Nanobody variants against a bacterial double zinc ribbon domain-containing protein

The nanobody covers a surface made of helices and loops on its target, a bacterial double zinc ribbon domain-containing protein. Acidic and basic side chains lie there among aliphatic and aromatic ones.

Target sequence, possibly one domain of the protein: MRLNSEGIRRDELAFTLRNRYKVQSARRIDACLLCRRPHVNEAALCDVCYSTLEGEELELATCWLRGTAP

Starting nanobody: EVQLVESGGGVVQPGRSLRLSCAASGFLIKYNRMSWVRQAPGKGLEWIGDINFEGITNYNPSLKSLVTISRDDSTNTLYLQMNSLRAEDTAIYYCAKSLLVGGPRFTLWGKGTLVTVSS

Computed backbone of the complex, before any changes:
Amino acid sequence: MRLNSEGIRRDELAFTLRNRYKVQSARRIDACLLCRRPHVNEAALCDVCYSTLEGEELELATCWLRGTAP
Amino acid sequence: EVQLVESGGGVVQPGRSLRLSCAASGFLIKYNRMSWVRQAPGKGLEWIGDINFEGITNYNPSLKSLVTISRDDSTNTLYLQMNSLRAEDTAIYYCAKSLLVGGPRFTLWGKGTLVTVSS
């Protein structure tokens, strides 16, 4: 189980951010989607991982922070 | 190491204004939804408002004309400005990190700062 002991791969992030269940599950346990560290934002990403986002990844994560994600 | 610390509480006379501060450490408020909540003696928690990552604020409609939430990302500090204070504003005031749009879910709380409005 990659999600329980390791974060997802970076190339899976955009797909994962479209999956309401996966994002909400990571938020429930307060575990960053990428690194599993706690203190995540509404997109289930810690500050460090969130700061690396660009392009489509950033657009999708921003939808979560705005409350407009799927 | 991750914490929220409120300050600025104390005794104030009715009709005065007060600004509360909340210093965050271990995370950045600029990427997060931050809220102010209060609890009057013998009462439940009352949500005051929040501020999202873009700086957009939402307020409890009953308090909207009396409060302003702001932040300073360079000092990682959240603020609550309260005006025209009355005895009913006596409460412990908390800042909190929120995760939920459409309803409060608070994942980190400060210890609170007491505001007493008294003649």

All structures are computed, and each verdict on binding is a prediction from the modelled interface, not a measurement. Numbering is sequential along each chain and follows no antibody scheme.

At the start, the binder's CDR1 loop places Leu28 against target Asp47, Tyr31 against target Asp47 and Tyr50, and Arg33 against target Glu42. In CDR2, Phe53 rests on the target's helical Thr62, Leu65 and Arg66, and Glu54 pairs with that arginine. In CDR3, Lys97 and Leu99 meet the target loop from Val40 to Glu42, while Arg105 hydrogen bonds to the backbone of target Arg28. Framework Val2 touches target His39. Each variant is made from, and compared with, the best design so far, called the current lead.

1. Binding to the target under K97S is predicted to be severely impaired. In the starting design, Lys97 of CDR3 hydrogen bonds to the backbone of target Val40. Serine is probably too short to span that gap, although the variant yields no reliable pose in which to check. Lys97 stays.

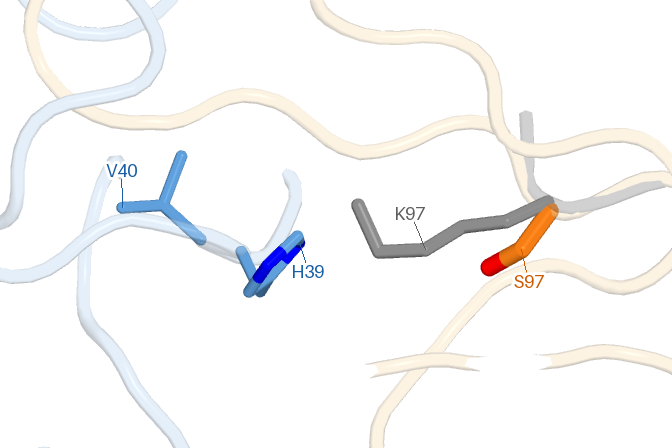
K97S near target His39 and Val40, with the variant laid onto the earlier pose, the old side chain gray, the new one orange and target residues blue. Only one of the repeated predictions is pictured each time, with dashes for its possible hydrogen bonds; the text counts only contacts that most of the models share.

2. Think of N32M with R33E as a large downgrade to predicted binding. In CDR1, Asn32 only grazes target Val40, Asn41 and Asp47, whereas Arg33 forms a salt bridge with target Glu42. The variant cannot be placed with confidence. Putting an acid opposite Glu42 is a plausible cause, but its effect cannot be separated from that of the methionine. Neither change is kept.

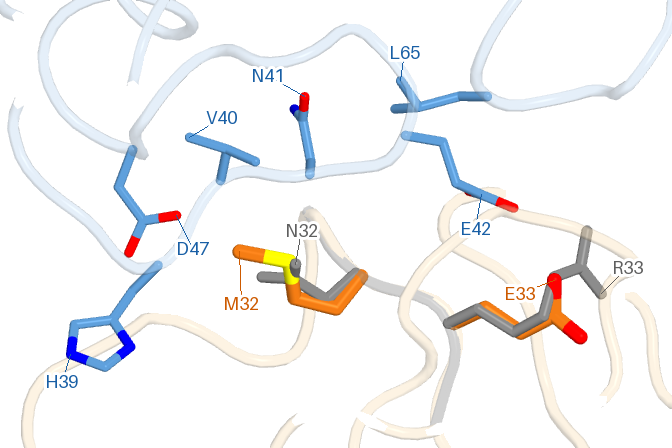
N32M and R33E laid onto the earlier pose, with target residues including Val40, Asn41, Glu42 and Asp47.

3. Per the model, L99G probably lowers affinity for the target. Leu99 in CDR3 lies against target Asn41 and Glu42, and glycine keeps no consistent contact. Elsewhere, the backbone of binder Tyr31 gains a hydrogen bond to target Asn41, and binder Leu100 settles against target Arg27. These additions apparently do not make up for the missing side chain and a possibly looser loop, so leucine is retained.

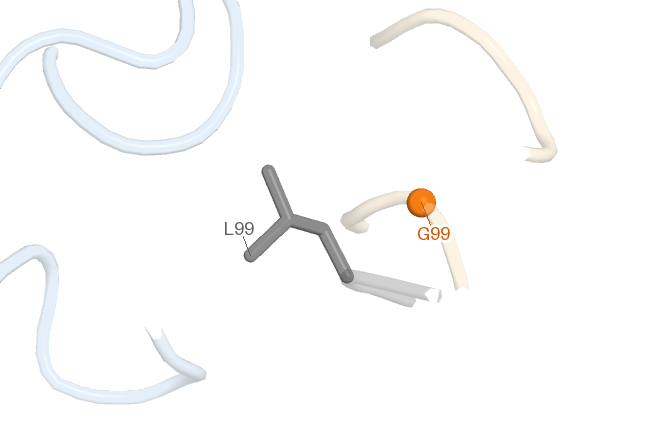
L99G, with the old binder laid onto the new pose and no target residue near enough to draw.

4. The binder bearing F27H and K97S is expected to stick to the target far worse than the current lead. Phe27 in CDR1 only brushes target Asp47, while Lys97 supplies the hydrogen bond to the backbone of target Val40. No dependable pose emerges. Since K97S alone causes a large loss, it could account for this result, leaving the effect of histidine unknown. Both changes are dropped.

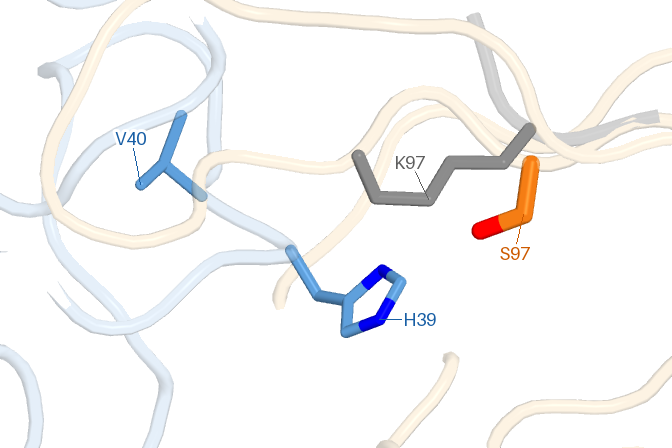
K97S from this variant, laid onto the earlier pose beside target His39 and Val40.

5. E54Y is evaluated, and the predicted verdict is a loss. Glu54 in CDR2 lies along target Arg66 and forms a salt bridge with it. Tyrosine can stack against arginine but carries no negative charge, so the missing ion pair is a likely explanation. The variant's placement is uncertain, and the starting design remains the current lead.

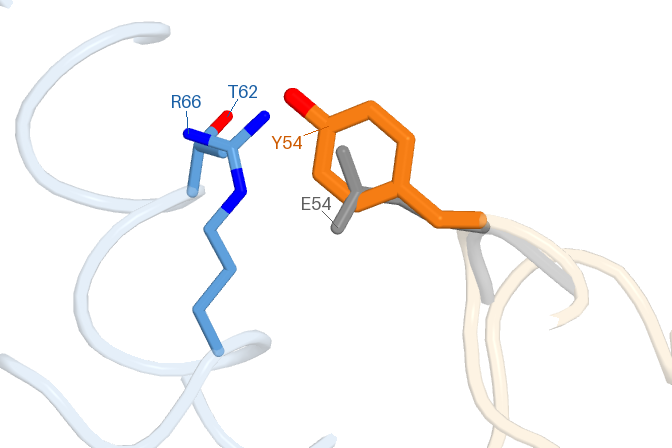
E54Y laid onto the earlier pose, with target Thr62 and Arg66.

6. In the variant with Y31T and L100F, predicted recognition of the target is improved over the current lead. Tyr31 in CDR1 rests against target Asp47 and Tyr50. The smaller threonine keeps the Tyr50 contact and hydrogen bonds to Asp47, whose carboxylate is a good acceptor for its hydroxyl. In CDR3, Phe100 only skims target Arg27, as leucine does. The new hydrogen bond is the more visible explanation, but neither change is tested alone. Both go forward in the new lead.

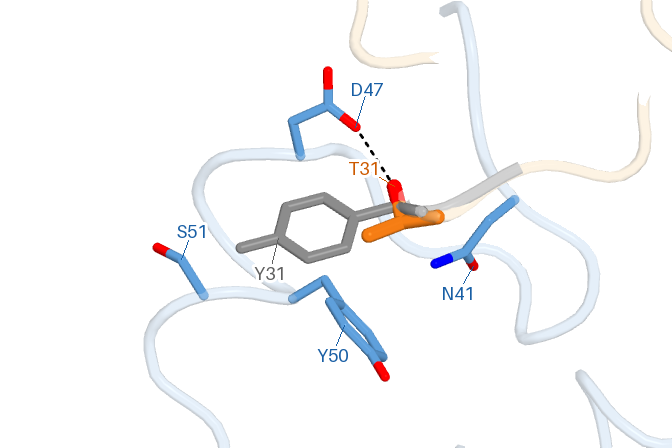
Y31T with target Asn41, Asp47, Tyr50 and Ser51.

7. Modelled binding under R33P is greatly impaired. Binder Arg33 provides both close contact and a complementary charge for target Glu42. Proline has neither the reach nor the charge, and its ring may also distort the CDR1 backbone. With no trustworthy pose, these effects cannot be told apart. Arg33 stays.

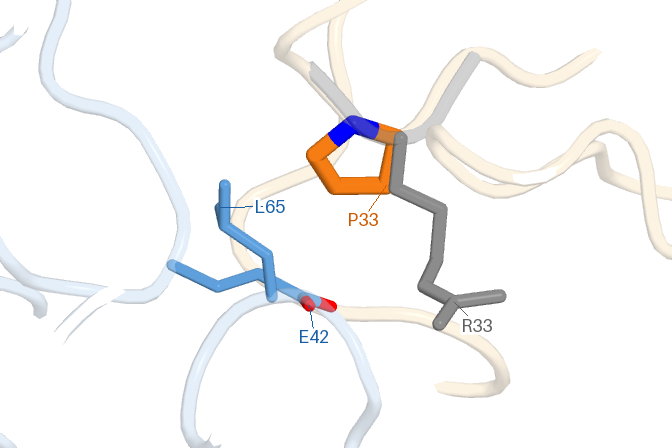
R33P with target Glu42 and Leu65.

8. E54W amounts to a major downgrade in computed binding. The change replaces the binder's acidic partner for target Arg66 with a bulky, neutral indole, and the complex has no well-defined arrangement. As with tyrosine, aromatic surface seems a poor substitute for the salt bridge. The current lead is unchanged.

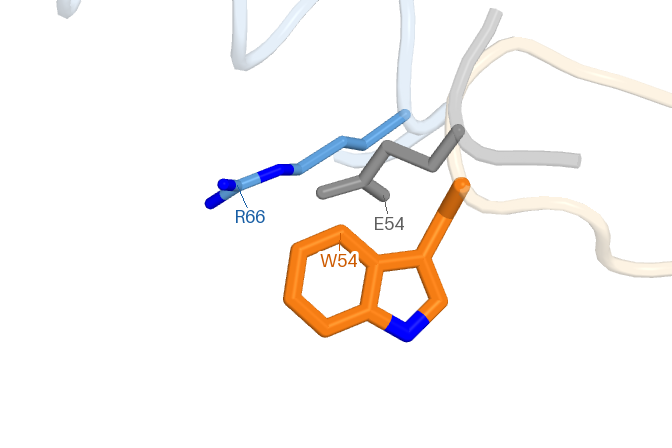
E54W with target Arg66.

9. According to the model, R33N probably lowers affinity sharply. Asparagine is polar and easier on a backbone than proline, yet this binder also lacks a credible pose. That points to the long, positive side chain of Arg33, paired with target Glu42, as the feature that matters. The change is discarded.

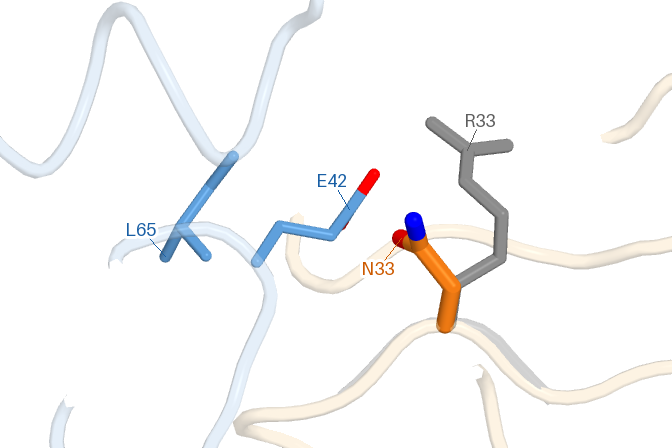
R33N laid onto the earlier pose, with target Glu42 and Leu65.

10. The binder bearing F53M is predicted to hold the target much less well than the current lead. Phe53 in CDR2 sits against target Thr62, Leu65 and Arg66, which lie close together on a helix. Methionine is also hydrophobic, but it is narrow and flexible and may not cover this patch as a flat ring does. Its own contacts cannot be assigned reliably. Phe53 stays.

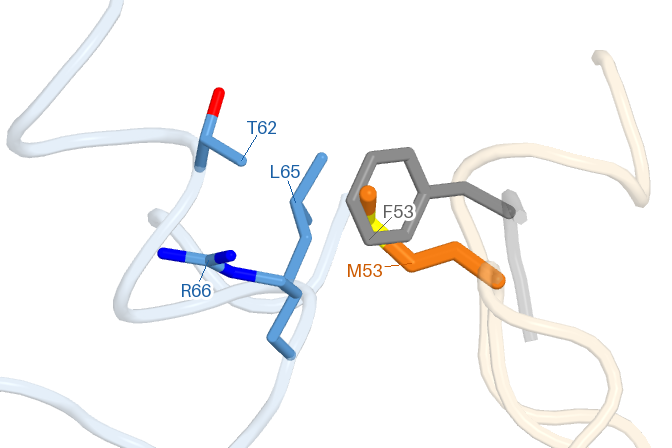
F53M with target Thr62, Leu65 and Arg66.

11. L28N is evaluated, and the predicted verdict is neutral. Leucine and asparagine at this CDR1 position both lie against target Asp47 and hydrogen bond to it through their backbone. A main-chain bond needs no particular side chain, which probably explains why a polar residue can stand in for a hydrophobic one. The current lead keeps Leu28.

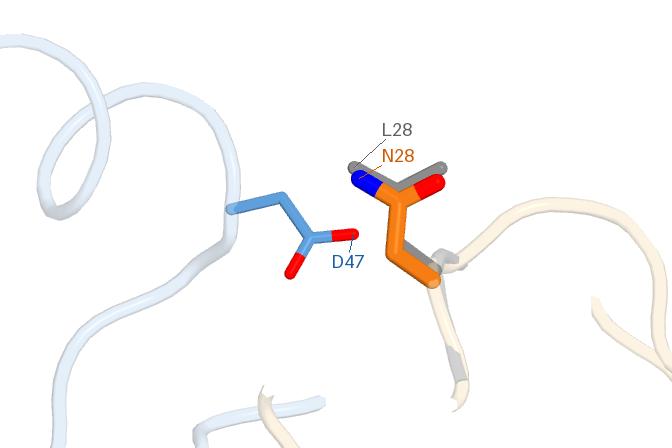
L28N with target Asp47.

12. In the F53I variant, modelled recognition of the target is far poorer than in the current lead. Isoleucine keeps the position hydrophobic, but it is shorter than phenylalanine and branches next to the backbone. No convincing pose results. Together with the methionine variant, this suggests that target Thr62, Leu65 and Arg66 call for the ring's size and shape. The change is not kept.

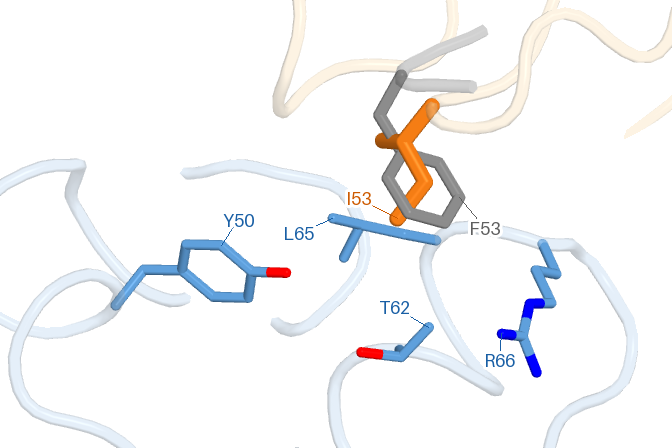
F53I with target Tyr50, Thr62, Leu65 and Arg66.

13. Binding under L99I is predicted to be impaired. In the current lead, Leu99 contacts target Arg27, Asn41 and Glu42, and its backbone hydrogen bonds to Arg27. Isoleucine retains only the packing against Arg27, and binder Arg33 loses its packing against Glu42. Meanwhile, binder Phe100 gains backbone hydrogen bonds to target Arg27 and Glu42, and binder Val101 reaches Arg27. Moving the side-chain branch seems to rearrange CDR3 at the expense of its fit to the target loop. Leu99 stays.

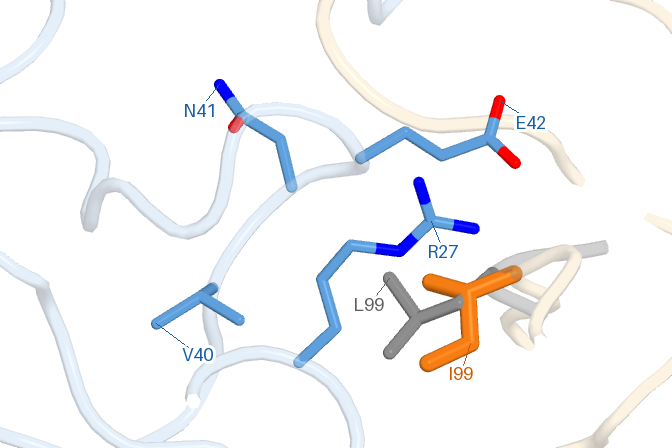
L99I with target Arg27, Val40, Asn41 and Glu42.

14. Think of F53N as a steep downgrade to expected binding. A small polar amide replaces the ring that covers target Thr62, Leu65 and Arg66, and the binder's position becomes uncertain. Asparagine offers neither the breadth nor the nonpolar surface that this helical patch appears to favor. Phenylalanine is retained.

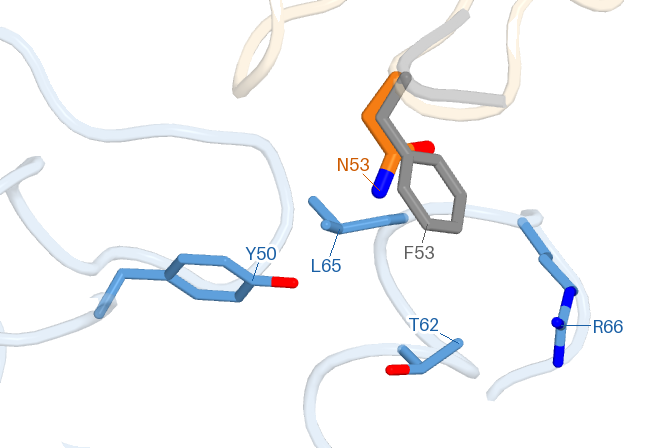
F53N laid onto the earlier pose, with target Tyr50, Thr62, Leu65 and Arg66.

15. Per the model, R33A probably lowers affinity a great deal. Alanine cuts the CDR1 side chain back to a methyl group, which cannot form the salt bridge to target Glu42, and no firm pose is found. Proline, asparagine and alanine differ widely, so their shared lack of arginine's charge and reach is the simplest reading of their losses. Arg33 remains.

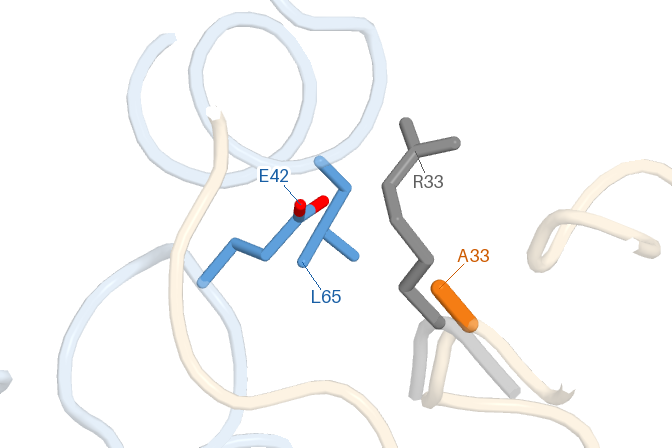
R33A with target Glu42 and Leu65.

16. The binder bearing E54Y, this time built on the design with Thr31 and Phe100, is expected to stick far worse than the current lead. The change again removes the charge that pairs with target Arg66, and again leaves the pose unresolved. The drop is larger than in variant 5, a difference the contacts do not explain. Tyrosine is set aside.

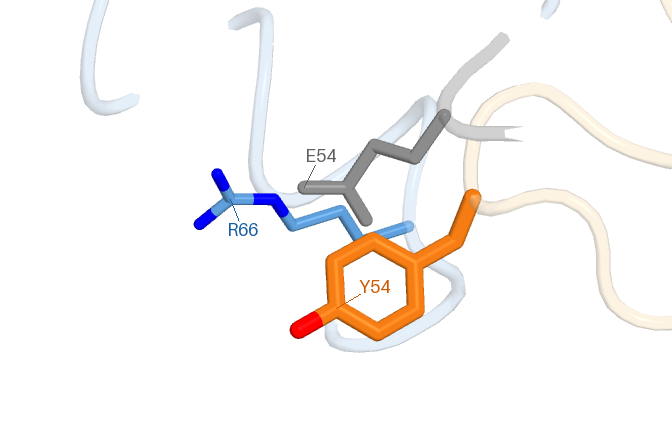
E54Y with target Arg66.

17. E54D is evaluated, and the predicted verdict is a gain. Aspartate preserves both the packing and the salt bridge with target Arg66, using a side chain one methylene shorter. Elsewhere, binder Thr31 gains contact with target Leu65, binder Asn32 hydrogen bonds to target Asp47, and binder Phe100 settles onto target Arg27. Binder Leu28 stops packing against Asp47. The shorter, less flexible acid may let the nanobody seat itself more favorably while keeping the ion pair. Asp54 is carried forward.

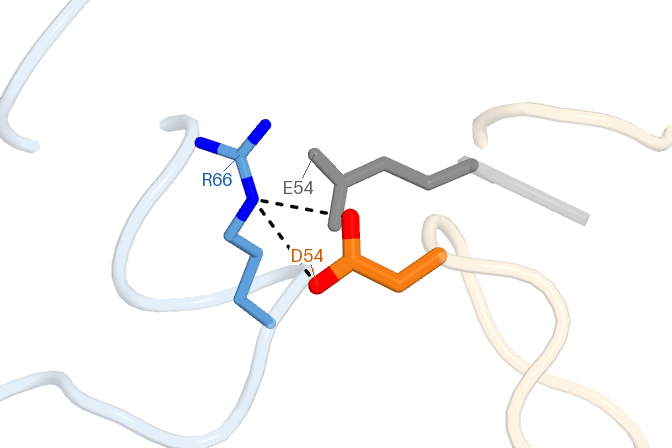
E54D with target Arg66.

18. In the L28H variant, computed recognition of the target is improved over the current lead. Leu28 at this stage holds target Asp47 only through a backbone hydrogen bond. Histidine keeps that bond, adds one from its side chain and restores packing, and binder Phe27 also comes to rest against Asp47. Binder Thr31 and Asn32 lose their hydrogen bonds to the same aspartate, so the gain involves an exchange of partners. The imidazole may present its donor better than asparagine does, though L28N is tested on an earlier lead. His28 is kept.

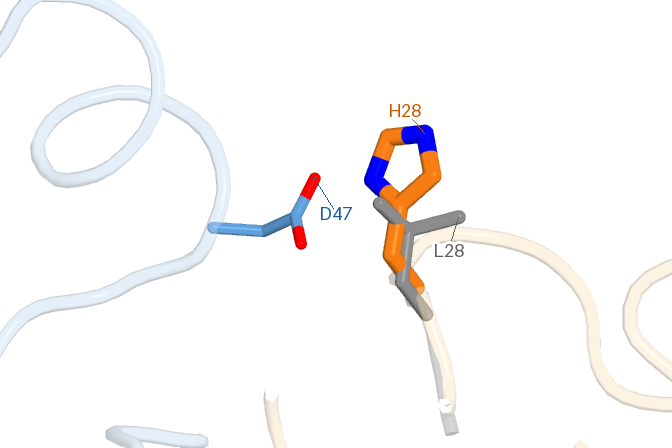
L28H with target Asp47.

The best design overall is variant 18, which carries L28H, Y31T, E54D and L100F. Its predicted binding is far better than that of the starting nanobody, and its modelled interface is moderately confident.

Final sequence: EVQLVESGGGVVQPGRSLRLSCAASGFHIKTNRMSWVRQAPGKGLEWIGDINFDGITNYNPSLKSLVTISRDDSTNTLYLQMNSLRAEDTAIYYCAKSLFVGGPRFTLWGKGTLVTVSS

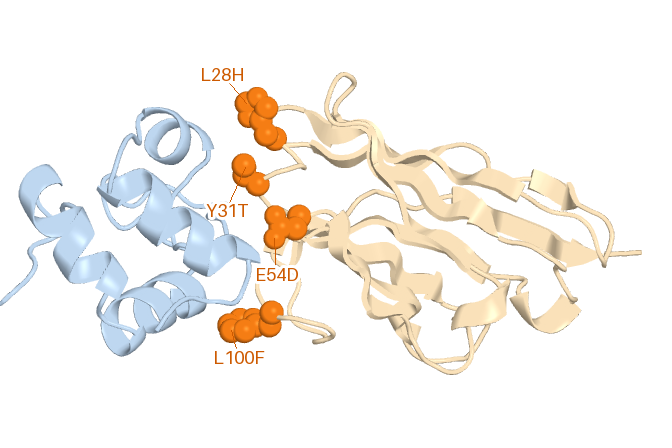
The whole final complex, with the target pale blue, the binder pale orange and the side chains that differ from the start as orange spheres.

For this target, the predictions favor a binder with two charge pairs and a well-fitted ring. Binder position 33 should offer arginine to target Glu42, and position 54 an acid to target Arg66, preferably aspartate. At binder position 53, phenylalanine suits target Thr62, Leu65 and Arg66 far better than methionine, isoleucine or asparagine. In CDR3, the predictions favor the long Lys97 for reaching the backbone of target Val40, and Leu99 for fitting against target Arg27 and the loop around Asn41.

The CDR1 residues facing target Asp47 and Tyr50 leave more room for adjustment. Histidine is favored at binder position 28, where it can donate a hydrogen bond to the aspartate. Binder Thr31, which ends up against target Tyr50 and Leu65, and binder Phe100, against target Arg27, are supported only as a pair. The predictions argue against removing either charge pair, putting an aromatic residue at binder position 54, shortening Lys97, or treating hydrophobic side chains as interchangeable at binder positions 53 and 99.